How does a binder grip a surface made mostly of loops, where positively charged arginines and lysines mingle with exposed backbone and small nonpolar patches? That is the problem this site on archaeal 50S ribosomal protein L30 poses for a nanobody. Nothing here is measured: all structures and binding effects are computational predictions.

Target: MMIAIRVRGKVGLRKGIIDTFKMLRMERSHSAVLLPENPIYRGMIKKVKDYTVFGNINDETLKELLKKRLVRKDKAEVSDKLVDKVIKNLKEGKLLKDVEEIKPVIRLHPPRGGFRGKGIKKAFKQGGVLGFRESVDELVKKMM

Starting nanobody: EVQLVESGGGLVQAGGSLRLSCVASGITNPFDYAAWYRQPPGNERDWVATIDGGDTEYADSVKGRFTVSRDNAKNTLYLQMNSLEPEDTATYYCWDGDYDIWGQGTLVTVSS

Predicted starting complex, target first:
């Protein structure tokens, strides 16, 4: 399962980046989206790679994330059954927006301990945080 | 020329109260999505409280003692801290999430 997290704010964004974030429902810093693994969504994430962290999230972290951060549209408490339904739908290639009961975006906090290394303006391979990494589980746990 | 400036820190006895302020300049509509963090001596910066539109959220360690609020007319974010304990000693930072900017921090020391 792929997750993308917006880590940079609004300052200095070009219109194409702003438009792509709107299409992804990532209009605020620390918004997260869960994406099916297909070329269309990979293409959209590639357009915003210099402003996001993206990579794989394991099932344990995904379940914990949804338990803590999933929000119902009616603001009622989120049950374990609803979390399991959402996970099933995501694994079938659906999006959060395809589940009627929930808000279609996940809001995170800035990470405990801040962003380590060279910060939010450098790629992961350059010692920063941006772009692809094979696992985002550690970062997600610091931001949930 | 965009900045956040915290103030209101200082030395306080356990059980006391402080109100921290964070004033934004150089941005419009600050603190629609904002947070307070704190960094205890020798430790990592840790999340304290978030304000997101009309909603607030608090770390378990401060629930019921701390209140985050804002005054849009003054472009100011507040953290009211009551029933302070020695473990609340830290440098407190404000953060604006839409602009991803941090203040310089204000030191709070709680003596036993």
């Amino acid at each position: 399962m792929m997750i993308a997290i917006r880590v940079r704010g609004k300052v200095g964004l070009r219109k194409g980046i702003i438009d792509t974030f709107k299409m992804l429902r990532m209009e605020r810093s620390h918004s997260a989206v869960l994406l099916p693994e297909n070329p269309i969504y990979r293409g959209m994430i590639k357009k915003v790679k210099d402003y996001t962290v993206f990579g794989n999230i394991n099932d344990e972290t995904l379940k914990e994330l949804l338990k803590k951060r999933l929000v119902r549209k009616d603001k009622a408490e989120v049950s374990d059954k609803l979390v399991d339904k959402v996970i099933k739908n995501l694994k079938e290639g659906k999006l959060l927006k395809d589940v009627e009961e929930i808000k279609p975006v996940i809001r995170l906090h800035p990470p405990r301990g801040g962003f380590r290394g060279k910060g939010i303006k450098k790629a992961f391979k350059q010692g920063g945080v941006l772009g692809f990494r094979e696992s985002v589980d550690e970062l997600v746990k610091k931001m949930m | 020329e965009v900045q956040l400036v915290e103030s209101g820190g200082g030395l306080v006895q356990a059980g006391g109260s402080l109100r921290l302020s964070c004033v934004a300049s150089g941005i419009t509509n600050p603190f629609d999505y904002a947070a307070w963090y704190r960094q205890p001596p020798g430790n990592e910066r840790d999340w304290v409280a978030t304000i997101d539109g009309g909603d607030t959220e608090y770390a378990d360690s401060v629930k019921g003692r701390f209140t985050v609020s804002r005054d849009n007319a003054k472009n100011t974010l507040y953290l009211q801290m009551n029933s302070l304990e020695p473990e609340d000693t830290a440098t407190y930072y404000c953060w604006d999430g839409d602009y991803d900017i941090w203040g310089q921090g204000t030191l709070v020391t709680v003596s036993s």

Numbering runs sequentially along each chain, without an antibody scheme. Each trial alters the baseline, the best binder so far.

Trial 1 lengthens two CDR2 acids with D52E and D55E. Asp52 forms salt bridges with target Arg28 and Arg107, while Asp55 grazes target Lys75. Is this an improvement or a regression?

Result: A predicted improvement, and both substitutions stay. The pose shifts, with Glu52 bridging to target Arg107 and hydrogen-bonding to Ser29, and Glu55 pairing with target Arg28. Extra reach may help, though neither substitution is tested alone.

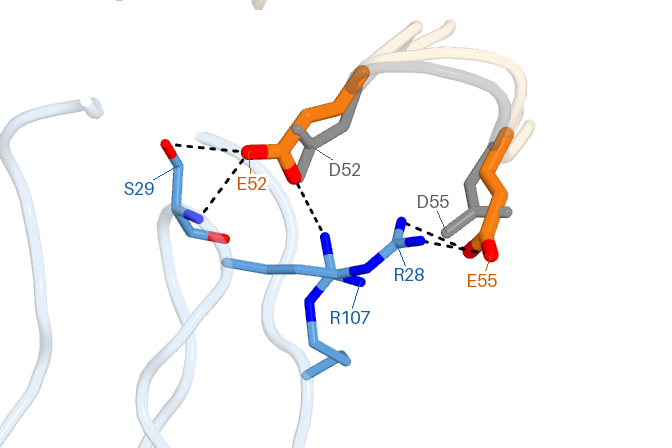
D52E and D55E by target Arg28, Ser29 and Arg107, with the old binder overlaid on the new pose (old side chains gray, new orange, target blue). The close-ups each come from a single predicted structure, whose polar contacts are dashed; some don't hold up in repeat predictions, and the text doesn't count them.

Trial 2 makes G97N in CDR3, where glycine just brushes target Ile120. Is this a favourable change?

Result: Yes, it is predicted to be favourable, and it is kept. Asn97 hydrogen-bonds to target Ser29 and the Val7 backbone. Its amide probably supplies an anchor that glycine cannot.

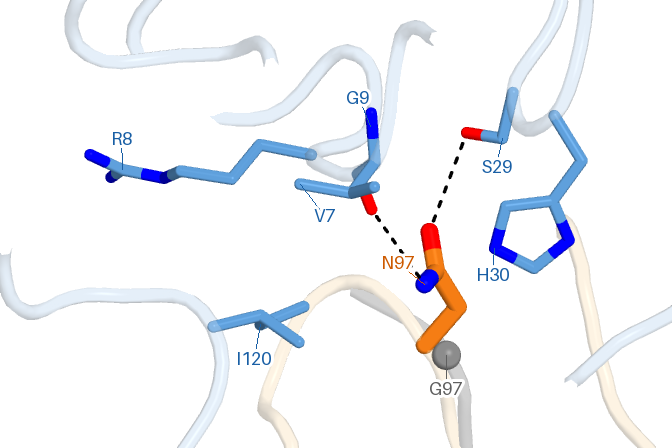
G97N near target Val7, Gly9 and Ser29.

Trial 3 combines E52G and Y99N. Glu52 pairs with target Arg28 and Arg107, while CDR3's Tyr99 skims target Val11 and Lys121. Is binding tightened or loosened?

Result: Seemingly neither, as modelled, so the baseline stands. Gly52 and Asn99 hardly reach the target. The salt bridges at position 52 appear dispensable, unless Y99N offsets their loss.

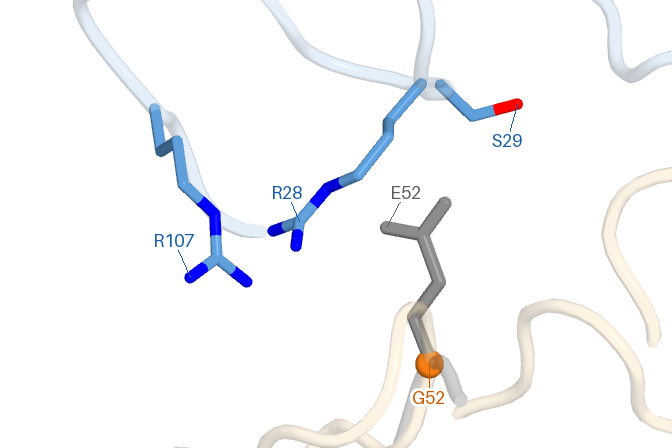
E52G beside target Arg28, Ser29 and Arg107.

Trial 4 makes Y33M in CDR1. Tyr33 lies against target Ser29, His30 and Pro110, hydrogen-bonding to the histidine. How would this binder fare?

Result: Likely better, by prediction, and it becomes the baseline. Met33 retains the packing against target His30 and Pro110, and binder Glu52 gains a hydrogen bond to target Ser29. A slimmer, flexible side chain may let its neighbours settle in.

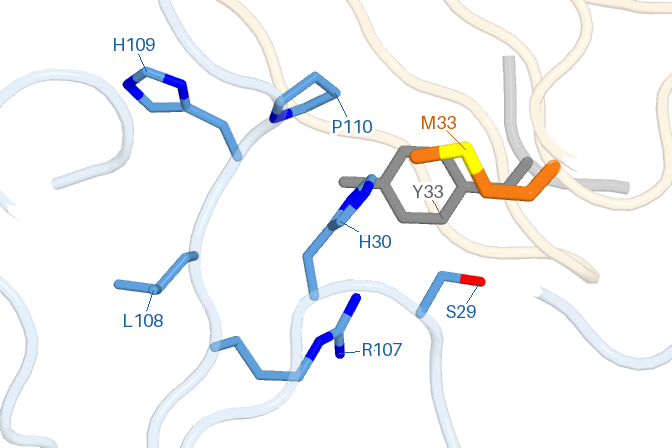
Y33M near target Ser29, His30 and Pro110.

Trial 5 reverses a charge with E52K. Glu52 pairs with target Arg28 and hydrogen-bonds to Ser29. Does binding improve or regress?

Result: It is predicted to regress, so Glu52 stays. Lys52 still meets target Arg28 and the Ser29 backbone, without the salt bridge. Since glycine is tolerated in trial 3, repulsion from the target's arginines is a likelier cause than the missing bridge.

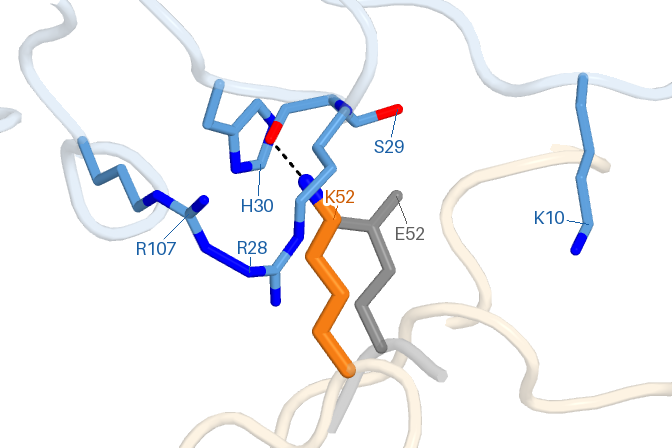
E52K among target Arg28, Ser29 and Arg107.

Trial 6 makes N29S in CDR1, where Asn29 has no lasting contact with the target. Would you call this favourable?

Result: Neutral in the prediction, and it is not adopted. The new serine also finds no steady partner, which probably explains the indifference.

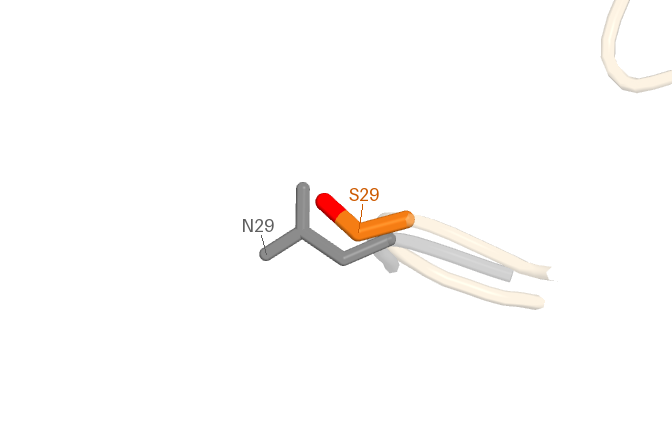
N29S, with no target residue near enough to draw.

Trial 7 brings E57L in CDR2, with D98Q and Y99E in CDR3. Glu57 pairs with target Arg69, Asp98 hydrogen-bonds to the backbone of target Gly9 and Lys10, and Tyr99 grazes target Lys121. Does the grip tighten or loosen?

Result: It tightens, as modelled, and all three carry forward. Glu99 forms a salt bridge with target Lys121, Gln98 rests on target Val11, and Leu57 makes little contact. The new charge pair may outweigh the lost bonds, but the credit cannot be divided.

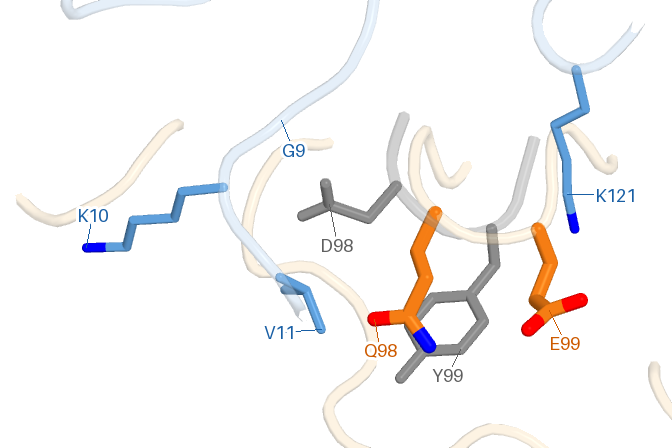
D98Q and Y99E near target Gly9, Lys10, Val11 and Lys121.

Trial 8 combines T50R in CDR2 with N97M and D100E in CDR3. Thr50 brushes target Pro110, Asn97 hydrogen-bonds to the target backbone at Val7 and Gly9, and Asp100 does so at Ile120. How would this compare with the baseline?

Result: Far worse in the prediction, and none is kept. Arg50 and Met97 both contact target His30, which binder Met33 leaves, while Glu100 lies against target Gly119 and Ile120. Lost backbone bonds, crowding and added positive charge could all contribute.

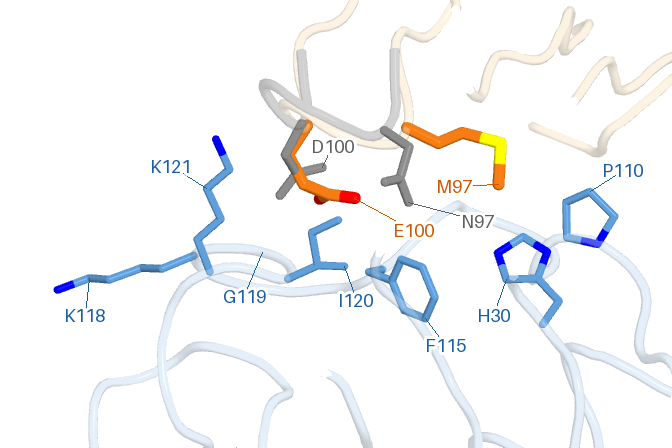
D100E and N97M near target His30, Gly119 and Ile120.

Trial 9 makes D32E, E55D and L57Q. CDR1's Asp32 sits against target Lys10 and Val11, Glu55 pairs with target Arg28 and Arg107, and Leu57 skims target Arg107 and Leu108. Is this a step forward or back?

Result: A predicted step forward, and all three join the baseline. Glu32 adds a salt bridge to target Lys10, Asp55 keeps the one to target Arg28, and Gln57 hydrogen-bonds to the target's Leu108 backbone. The longer acid at position 32 plausibly helps, though it is not isolated.

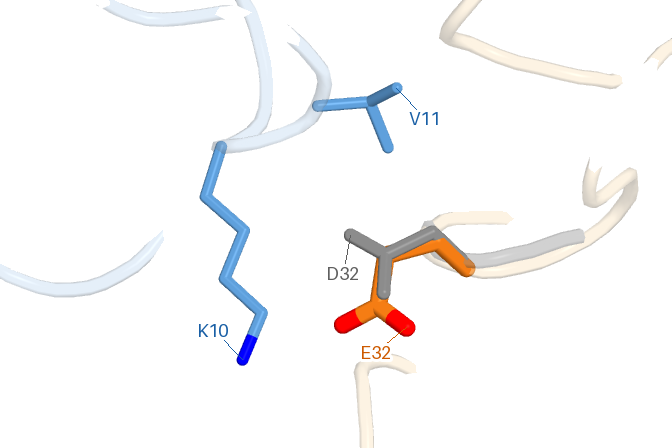
D32E beside target Lys10 and Val11.

Trial 10 introduces E52M and D55F. Glu52 hydrogen-bonds to target Ser29, and Asp55 pairs with target Arg28. Do these substitutions favour binding?

Result: No, they are predicted to be highly unfavourable and are dropped. No reliable pose emerges, so new contacts cannot be described. Removing both acids presumably leaves this polar, positive patch poorly matched.

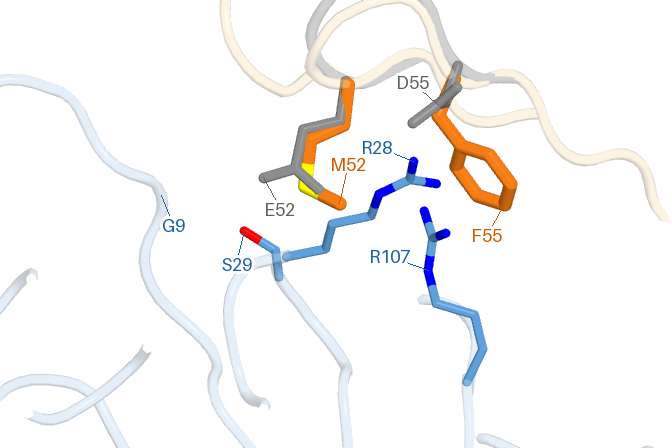
E52M and D55F overlaid on the earlier pose, near target Arg28, Ser29 and Arg107.

Trial 11 restores starting residues with M33Y, Q57E and Q98D. Met33 rests on target His30, Gln57 bonds to the target's Leu108 backbone, and Gln98 contacts target Val11 and Lys121. Is binding tighter or looser?

Result: Looser, by the look of the model, so the baseline holds. Tyr33 hydrogen-bonds to target His30, Glu57 pairs with target Arg69, and Asp98 bonds to the target's Gly9 backbone. However, binder Glu32 loses its packing and Glu52 loses a bond to target Ser29, so local gains may come at the neighbours' expense.

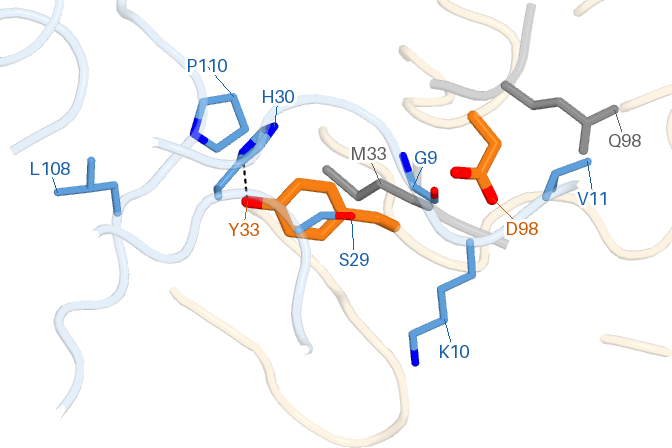
M33Y and Q98D near target Gly9, Val11, His30 and Pro110.

Trial 12 pairs N97S with Q98V. Asn97 bonds to the backbone of target Val7 and Gly9, while Gln98 contacts target Val11 and Lys121. How would a binder carrying both fare?

Result: Much worse, by prediction, and both are discarded. The pose shifts, and neither new residue holds a steady contact. Serine may be too short to span the gap, and branched valine may suit the loop poorly.

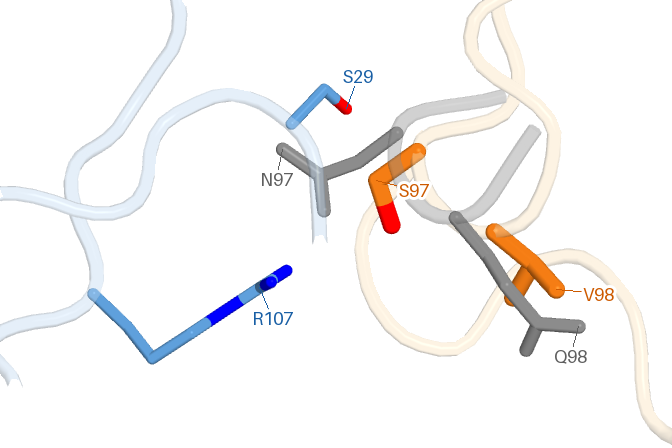
N97S and Q98V with target Ser29 and Arg107, the old binder overlaid on the new pose.

Trial 13 makes Q57I, Q98G and D100Q. Gln57 and Asp100 bond to the target backbone at Leu108 and Ile120 respectively, and Gln98 leans on target Val11. Is this an improvement or a regression?

Result: A large predicted regression, leaving the baseline unchanged. The binder cannot be placed with confidence, so contacts do not explain the decline.

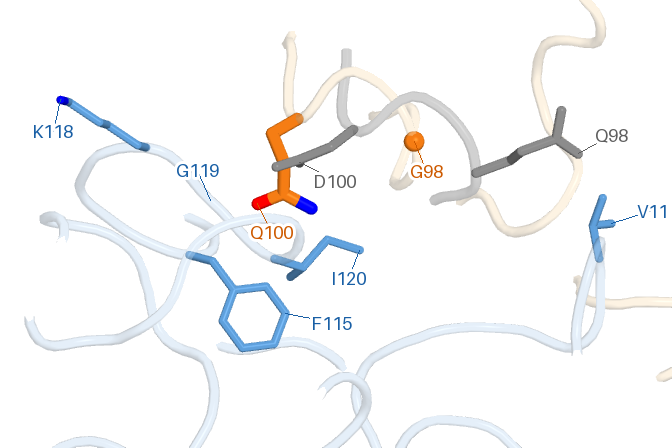
D100Q and Q98G with target Val11, Phe115 and Ile120.

Trial 14 combines Q57M, E99D and D100Y. Gln57 and Asp100 hold those same backbone bonds, and Glu99 pairs with target Lys121. Is the combination favourable?

Result: No, it is computed to be strongly unfavourable and is set aside. Met57 lies along target Arg107 to His109, and Asp99 keeps the salt bridge. Tyr100 packs more widely and bonds to the backbone of target Phe115 instead of Ile120. The added packing apparently cannot replace the earlier polar contacts.

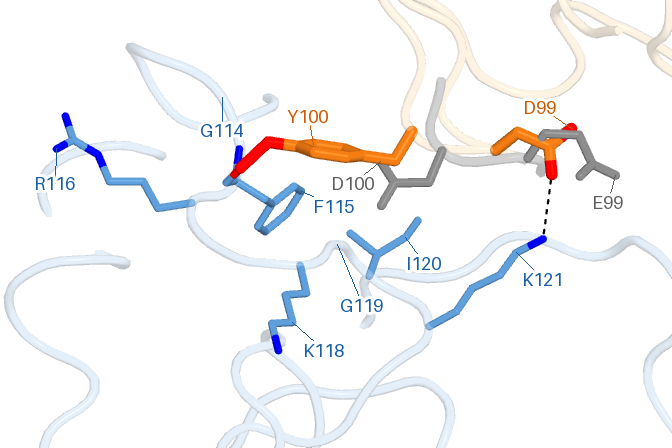
D100Y and E99D near target Phe115, Ile120 and Lys121.

Trial 15 makes D55Q alone. Asp55 lies against target Arg28 in a salt bridge. Does an amide tighten or loosen binding?

Result: It loosens it greatly, as modelled, so Asp55 stays. The binder adopts a different pose, with Gln55 only grazing target Leu70 and Ala76 to Val78. This suggests that an acid here helps orient the nanobody.

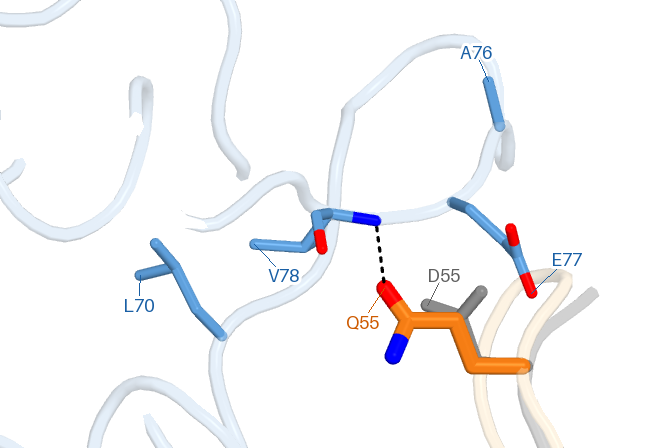
D55Q near target Leu70, Ala76, Glu77 and Val78, the old binder overlaid on the new pose.

Trial 16 brings D55T, W95Y and E99D. Asp55 pairs with target Arg28, CDR3's Trp95 covers target Phe115 and Ile120, and Glu99 pairs with target Lys121. How would this fare against the baseline?

Result: Far worse in the prediction, and nothing carries forward. Asp99 keeps its bridge, but Thr55 and Tyr95 scarcely reach the former partners. Losing the acid, the larger ring or both may be responsible.

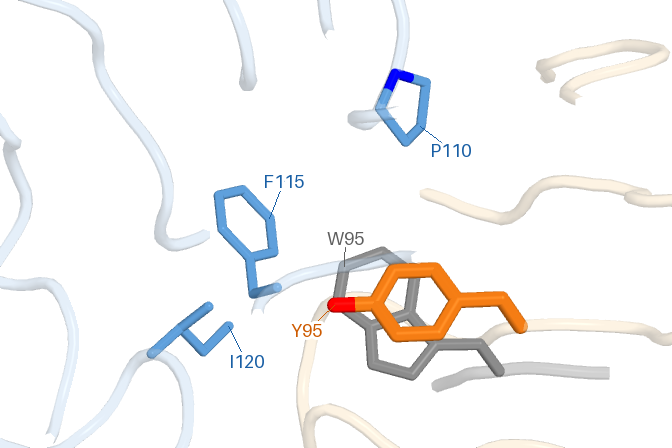
W95Y near target Pro110, Phe115 and Ile120.

Trial 17 makes Q57E, where Gln57 hydrogen-bonds to the target's Leu108 backbone. Does binding improve or regress?

Result: Neither; it is predicted to be on par, and Gln57 remains. Glu57 trades that bond for salt bridges with target Arg28 and Arg107, apparently an even exchange.

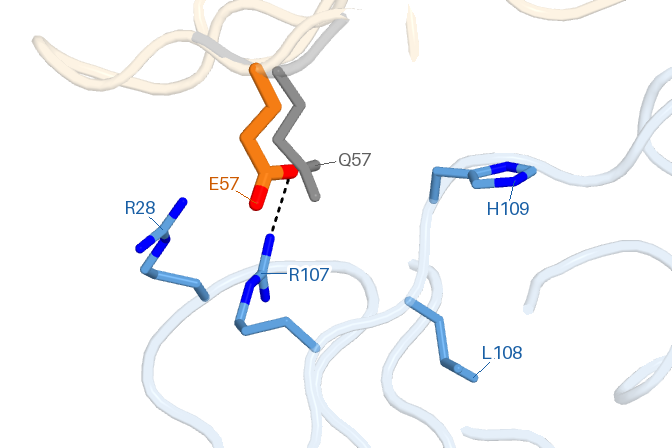
Q57E near target Arg28, Arg107 and Leu108.

The best design comes from trial 9 and is predicted to bind far better than the start, with a confidently modelled interface. It carries D32E, Y33M, D52E, E57Q, G97N, D98Q and Y99E, with position 55 back at aspartate.

Final nanobody: EVQLVESGGGLVQAGGSLRLSCVASGITNPFEMAAWYRQPPGNERDWVATIEGGDTQYADSVKGRFTVSRDNAKNTLYLQMNSLEPEDTATYYCWDNQEDIWGQGTLVTVSS

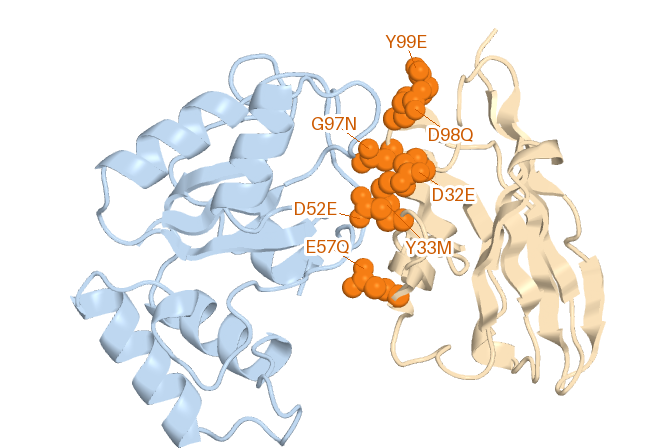
The final complex, with the target pale blue, the binder pale orange and side chains that differ from the start as orange spheres.

The predictions favour acids placed against the target's positive charges: binder Asp55 at target Arg28 most clearly, and probably Glu32 at target Lys10 and Glu99 at target Lys121. They also favour polar side chains that reach the target's backbone, especially Asn97, along with Glu52 and Asp100. Position 57 accepts glutamine or glutamate.

For packing, they favour flexible Met33 against target His30 and, less certainly, Gln98 against target Val11 and bulky Trp95 against target Phe115 and Ile120. The binder's framework residues Tyr37, Arg45, Asp46, Trp47 and Trp102 hold the target loop from His109 to Gly114. The predictions argue against a positive charge at position 52 or a neutral residue at 55 and, on the evidence of combined substitutions only, against trading backbone hydrogen bonds for nonpolar bulk.